# A nanobody against a UspA domain

A cysteine on a β-strand marks this site on the target, a UspA domain-containing protein, and offers its backbone for hydrogen bonding. All structures and outcomes described here were computed rather than measured.

Target sequence: MTLAVDMVLVPVDGSEASADAAEYAMTIAERYDADVHVLYVVGDSVARGIEGGDLDRTDIADETLQYVEKIAALADDPDRVQCSMAYGYSTVRKTHHPGSVVLDTAEDLDVDFVVIPRESTTGGQGDVLEKVAEYVLLYASQPVLSV

Starting nanobody: AVQLQASGGGFVQPGGSLRLSCAASGFSISIFTMGWFRQAPGKEREFVSAINHNGKKTYYADSVKGRFTISRDNSKNTVYLQMNSLRAEDTATYYCARITTPNPAYFNDDLGIDVWGQGTQVTVSS

Folding the sequences together gives this model.
């Protein structure tokens, strides 16, 4: 049976590694004539800052807009790309792992394929995607490509 | 500056129709889910409708299904709400918004929206 790929999910966090993963996701989606969902995952410290009122949610949205627009421009067809953000999910409702937000998104959107970065960095915000990658590899029901 | 400008409101009799427009500036709507919300005086803002980035998926509150139609024209950076068979309970200020949450269950959650437009008044009265 031939697998159909109609939707590819790529979590990003503003890092170069996640931008590289998004480029792979766009290439895969182009090959399959599929859509790409770019999910910006907000790190735990930023999410807690928004919930606690220490950070302005509008300012965070403005900062991420430039990044996500640059990511979307990697696609051959802008109609193929949708962006969303996962901030407040993992800290508001439950003790959600950031990876569980990614998997919930994958199920809600009927995602066929998930692309995650392999790069593990101990500076900056890279450990959000490290946590996401580990969780996705353990629990995803979809095919996963680690790049 | 990121802006959303809703327009097209007005006074209409029950059973009438209106078409709302929401023009975006400072960003492209082409990669975002966009939505319409409304707020009657003294009530909480509530979800009306949403449309995904390419228009292939649409969502409606139960109270408006079959009467309202959301659409988008990405080349004009504009979202529309066609409102038919209007009722007195549709009287509200209508707002368009950029929806950031991927999950429709959270469209009414303030954390799922990062940009709000200025409202346009819809009044349904005999």
């Amino acid at each position: 049976m031939t697998l159909a790929v109609d939707m590819v999910l790529v979590p990003v966090d503003g890092s170069e590694a996640s931008a590289d993963a998004a480029e792979y996701a766009m290439t895969i989606a182009e090959r399959y004539d599929a859509d790409v969902h770019v999910l910006y995952v907000v790190g735990d410290s930023v999410a807690r800052g928004i919930e606690g009122g220490d950070l302005d949610r509008t300012d965070i949205a403005d900062e991420t807009l430039q990044y996500v627009e640059k990511i979307a421009a990697l696609a051959d067809d802008p109609d193929r790309v949708q962006c969303s953000m996962a901030y407040g999910y993992s800290t508001v409702r439950k003790t959600h792992h950031p990876g569980s937000v990614v998997l919930d998104t994958a199920e809600d959107l009927d995602v066929d394929f998930v692309v995650i970065p392999r790069e593990s960095t101990t500076g900056g915000q890279g450990d959000v995607l490290e946590k996401v990658a580990e969780y996705v590899l353990l629990y995803a029901s979809q095919p996963v490509l680690s790049v | 500056a990121v802006q959303l400008q809703a327009s097209g409101g007005g006074f209409v009799q029950p059973g009438g129709s209106l078409r709302l427009s929401c023009a975006a500036s400072g960003f492209s709507i082409s990669i975002f889910t966009m939505g319409w919300f409304r707020q009657a005086p003294g009530k909480e803002r509530e979800f009306v409708s949403a449309i995904n980035h390419n228009g292939k998926k649409t969502y409606y509150a139960d109270s408006v299904k079959g009467r309202f139609t959301i659409s988008r024209d990405n080349s004009k950076n504009t979202v529309y709400l066609q409102m038919n068979s209007l009722r007195a309970e549709d009287t509200a200020t209508y707002y368009c918004a950029r929806i950031t949450t991927p999950n429709p269950a959270y469209f009414n959650d303030d954390l799922g929206i990062d940009v709000w437009g200025q409202g346009t008044q819809v009044t349904v009265s005999s």

Numbering is sequential along each chain and follows no antibody scheme. Initially, binder I31 in CDR1 paired backbones with that cysteine, target C83, and binder T100 in CDR3 did likewise with target M85. Each design was made from the best so far, called the parent, and compared with it.

## H53→L

H53→L probably left the binder binding less tightly, according to the prediction. In CDR2, H53 had hydrogen-bonded to target Q82 and the D79 backbone while resting against V81. A leucine side chain cannot make such bonds, which may explain the decline, although the variant could not be placed reliably.

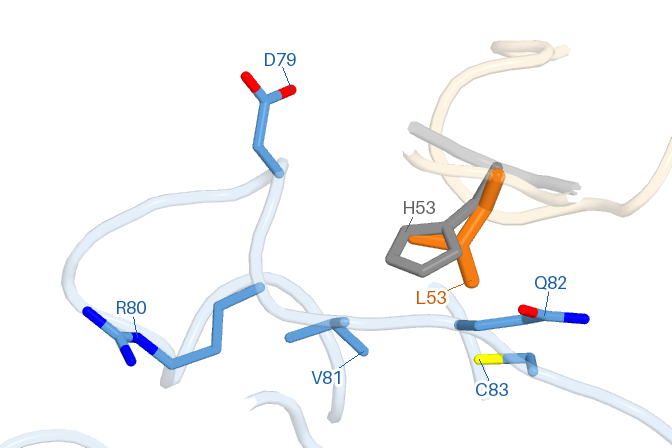
H53→L laid onto the parent's pose, with the old side chain gray, the new one orange, and target D79 through C83 blue. Only one of the repeated predictions is pictured each time, with dashes for its possible hydrogen bonds; only those that persist from model to model count as bonds in the text.

## L111→D

What L111→D did to predicted binding was leave it about as it was. In CDR3, L111 had lain against target R57 and hydrogen-bonded to it through its own backbone. Aspartate only grazed target Y87 and S90, suggesting that the leucine's contacts were dispensable. The parent stayed.

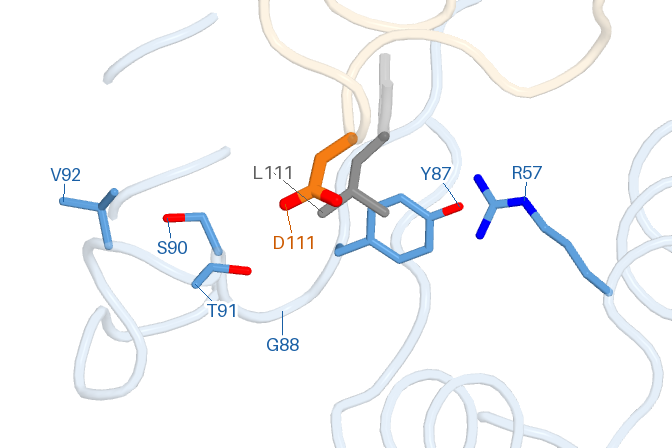
L111→D near target R57, Y87 and S90.

## I31→T

I31→T was expected to raise affinity for the target. The smaller, polar threonine preserved the backbone pairing with target C83, exchanged contact with A72 for V81, and added a backbone hydrogen bond to Q82. Binder D109 gained a salt bridge to target R93, while binder F27 left target L65. The benefit may have come from this broader resettling. T31 was carried forward.

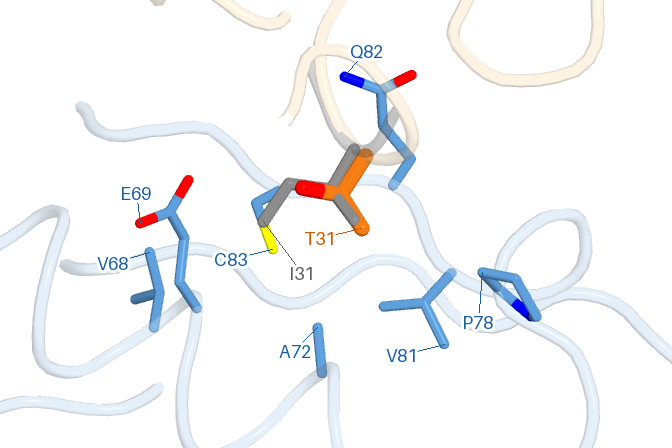
I31→T among target A72, V81, Q82 and C83.

## Y106→L/L111→E

Y106→L/L111→E probably tightened binding, as modelled. In CDR3, L106 lay against target R93, as tyrosine had. L111 had only brushed the target in this parent, whereas E111 contacted target Y87 and formed a salt bridge with R57. Glutamate reaches farther than the aspartate tried earlier, which may have helped, but neither substitution was tested alone. Both were kept.

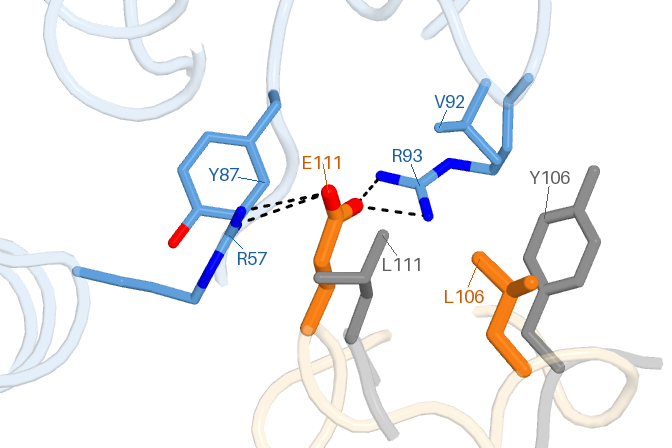
Y106→L/L111→E with target R57, Y87, V92 and R93.

## N54→D

What N54→D did to computed binding was weaken it greatly. In CDR2, N54 had hydrogen-bonded to target D35. The variant had no dependable pose, but a negative charge facing that aspartate would plausibly be repelled.

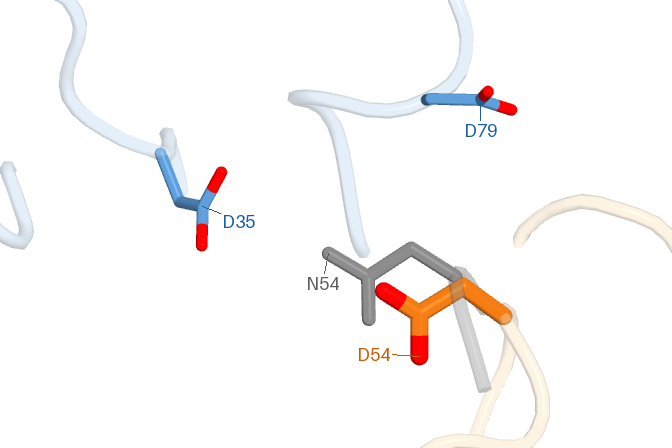
N54→D near target D35 and D79.

## K57→N/G112→N

K57→N/G112→N in the binder was expected to raise affinity substantially. Neither position, in CDR2 and CDR3 respectively, touched the target steadily before or after. The pose shifted: binder V2 and S28 gained backbone hydrogen bonds to target D62 and E69 respectively, while binder F32 left target L65 and E69. The contacts did not reveal how the substitutions caused this. Both entered the parent.

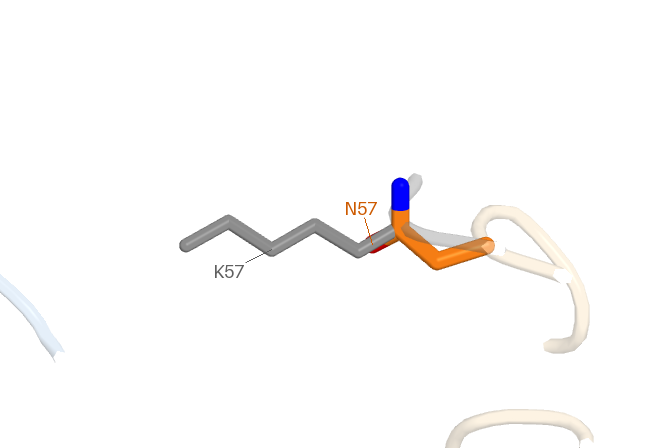
Binder K57→N, with no target residue close enough to be drawn.

## T31→N/T100→W

T31→N/T100→W probably left the modelled binder holding far less tightly. Both backbone pairings survived. N31 traded threonine's packing for hydrogen bonds to the backbone of target P78 and V81, and W100 spread beyond target M85 to A61, T64, L65 and S84. However, the pose shifted and binder V2 lost target D62. Tryptophan's bulk may have displaced the binder, though N31 could share the blame.

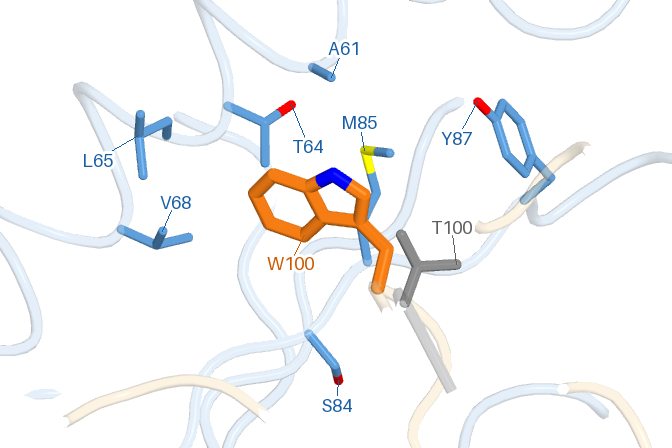
T100→W among target A61, T64, L65, S84 and M85.

## S28→D

The predicted effect of S28→D was to weaken binding sharply, leaving no trustworthy pose. The backbone of S28, in CDR1, had hydrogen-bonded to target E69. Aspartate retains that backbone, so repulsion between the acidic side chains is a reasonable explanation.

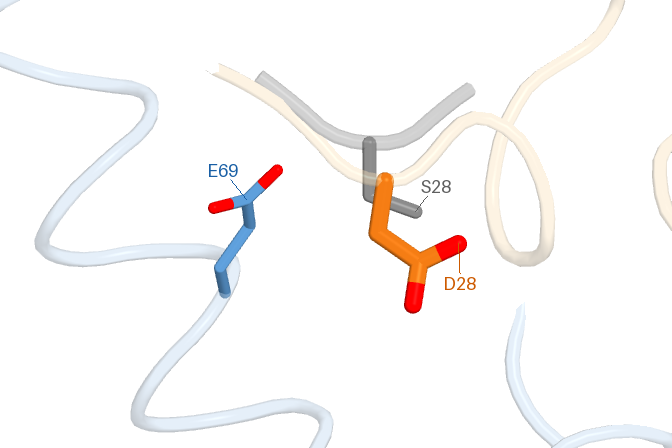
S28→D beside target E69.

## F32→I/E111→D

F32→I/E111→D was expected to lower affinity severely. In CDR1, F32 had covered target V68, C83 and M85, while the binder's E111 backbone bonded to target R57. No reliable placement emerged. Since aspartate at 111 had been tolerated earlier, losing the aromatic ring was the likelier cause, though this was not isolated.

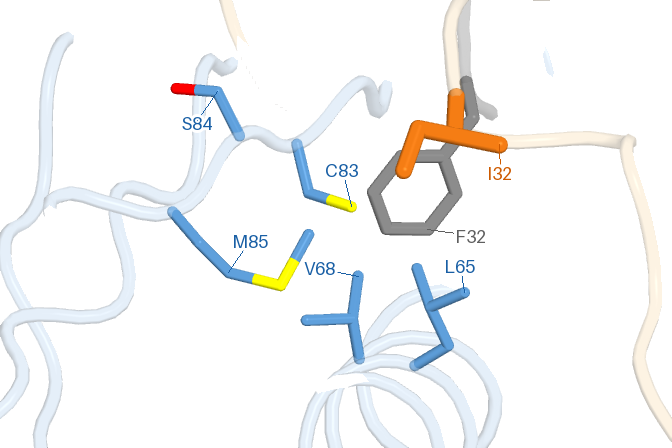
F32→I with target L65, V68, C83 and M85.

## D114→S

D114→S probably loosened binding considerably, and the predicted pose became uncertain. In CDR3, D114 had sat against target R57, hydrogen-bonded to Y87, and used its backbone to bond to T58. A carboxylate suits a site beside arginine and a tyrosine hydroxyl, and serine presumably lacked the necessary reach or charge.

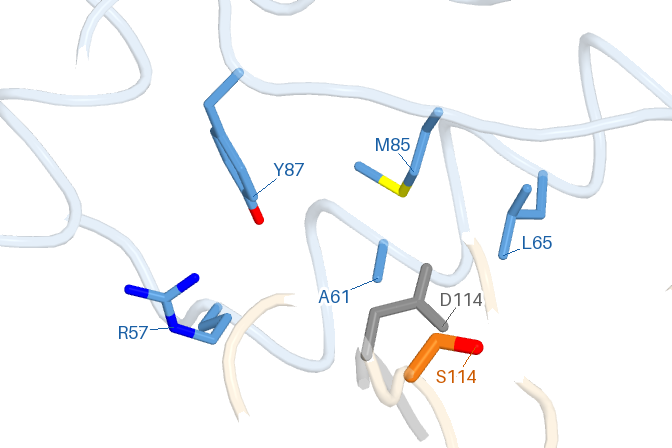
D114→S near target R57, A61 and Y87.

## N103→G

What N103→G did to modelled binding was weaken it markedly, with no convincing pose remaining. In CDR3, N103 had rested against target D108 and hydrogen-bonded to it. Glycine removes the side-chain amide and makes a loop more flexible, and either could have contributed.

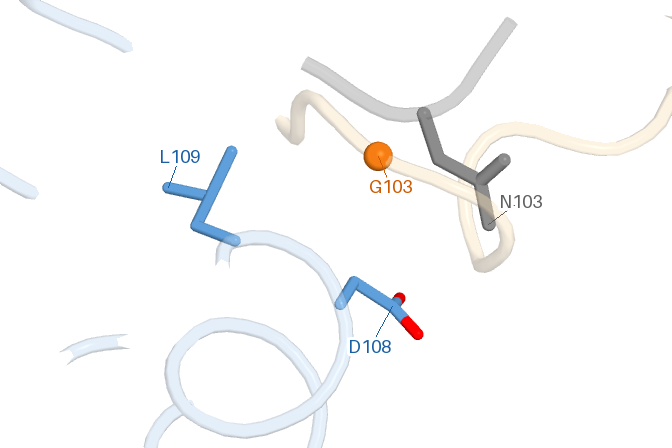
N103→G beside target D108 and L109.

## G26→A

G26→A was expected to raise affinity. This CDR1 position only skimmed target L65 before and after, but neighbouring binder F27 regained its contact with that leucine. Alanine restricts the backbone more than glycine does and may have steadied the loop. A26 was carried forward.

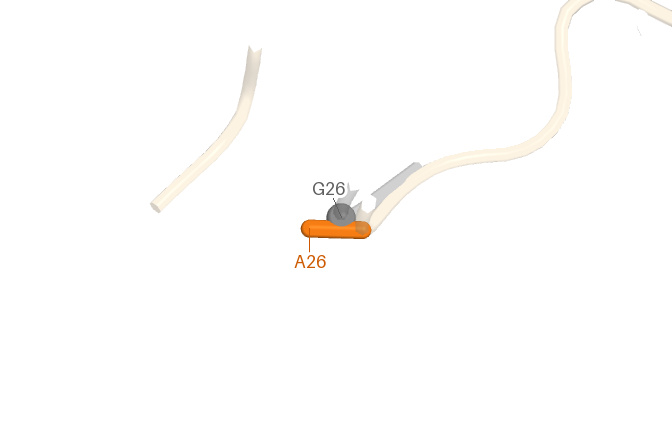
G26→A, with no target residue near enough to be drawn.

## N54→S/N103→D

N54→S/N103→D probably left the binder bound much more weakly, in a different computed pose. Binder N54 had grazed target D79, whereas S54 hydrogen-bonded to target D59. Binder D103 lost asparagine's bond to target D108 and merely brushed D13, Y40 and V46. Repulsion from D108 would fit, but the serine's contribution could not be separated.

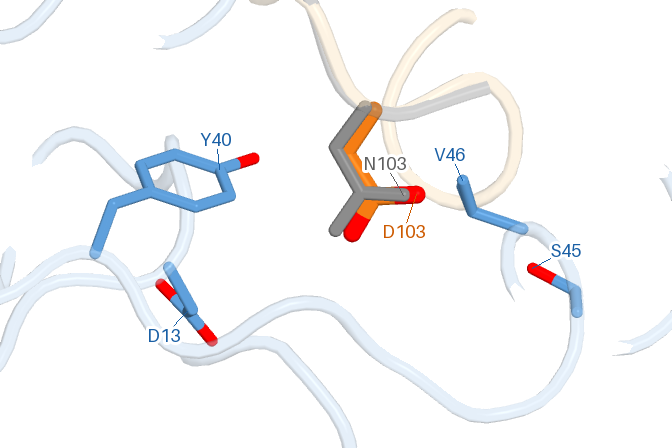
N103→D, with the old binder laid onto the new pose, near target D13, Y40, S45 and V46.

## T31→I/L106→Y

What T31→I/L106→Y did to predicted binding was leave it essentially unchanged. I31 kept the pairing with target C83 and added contact with A72 and Q82, while binder position 106 had no lasting contact either way. Binder F27 lost target L65, and binder F32 lost target V68 and M85, perhaps offsetting the gains. Threonine's earlier advantage may therefore have depended on context. The parent was retained.

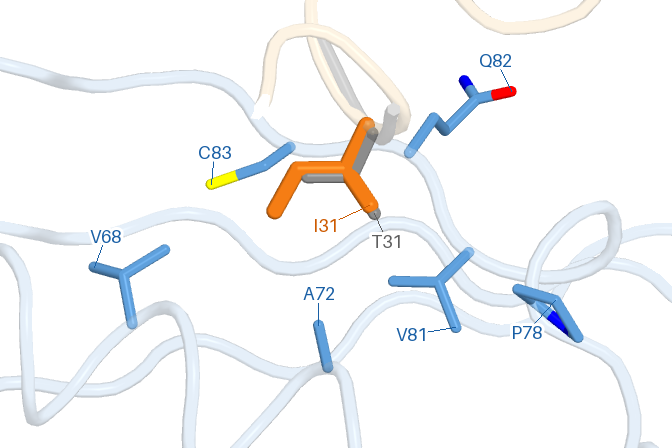
T31→I among target A72, V81, Q82 and C83.

## T100→G

T100→G was expected to lower affinity greatly. Threonine had paired backbones with target M85 and nestled against M85 and Y87, whereas glycine scarcely reached S84 and M85. Binder F32 also lost target V68 and M85. A β-branched side chain favors an extended backbone, so threonine may have supported the pairing as well as filling space.

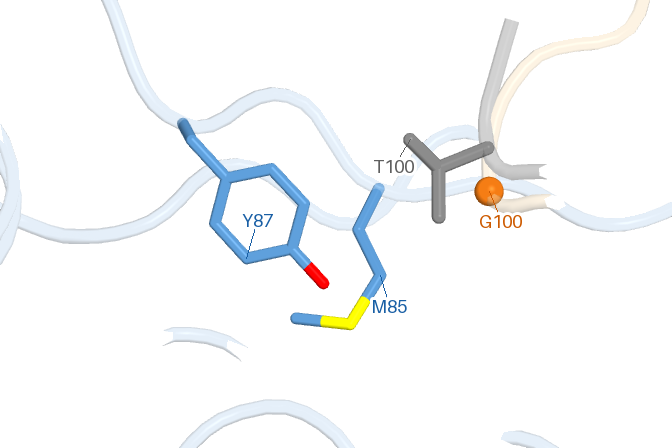
T100→G beside target M85 and Y87.

## H53→N/D114→A

H53→N/D114→A probably made binding much looser, as computed. N53 preserved histidine's contacts with target D79 and Q82 and added hydrogen bonds to V81 and Q82. A114 lost aspartate's hold on target R57, T58 and Y87, and binder V2 lost target D62. The earlier D114→S result pointed to position 114 as the likelier cause, without clearing N53.

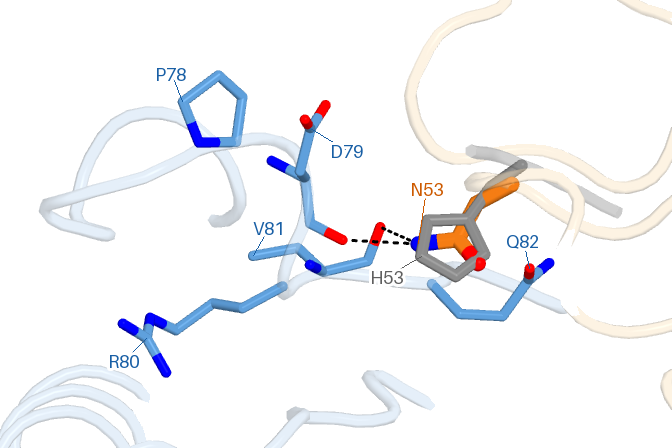
H53→N with target P78 through Q82.

## What the target wants from a binder

The best design carried G26→A/I31→T/K57→N/Y106→L/L111→E/G112→N. It was predicted to bind far better than the start, with a confidently modelled interface.

Final sequence: AVQLQASGGGFVQPGGSLRLSCAASAFSISTFTMGWFRQAPGKEREFVSAINHNGKNTYYADSVKGRFTISRDNSKNTVYLQMNSLRAEDTATYYCARITTPNPALFNDDENIDVWGQGTQVTVSS

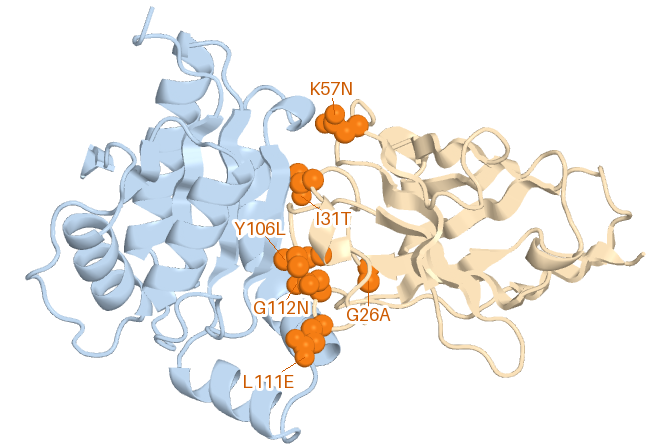
The final complex, with the target pale blue, the binder pale orange, and side chains that differ from the start as orange spheres.

The predictions favor backbone pairing from binder positions 31 and 100 to target C83 and M85, supported by β-branched side chains: threonine or isoleucine at 31, and threonine at 100. Aromatic binder F27 and F32 cover the adjoining hydrophobic surface. Around this core, they favor polar partners: binder H53 at target D79 and Q82, binder N103 at target D108, and acidic binder D114 at target R57 and Y87.

They disfavor acids at binder 28, 54 and probably 103, which lie near target carboxylates, as well as glycine at 100 or 103, leucine at 53, and a smaller, neutral residue at 114. Extra contacts alone did not ensure a gain. Predicted binding improved when the core was preserved, sometimes through loop positions that hardly touched the target.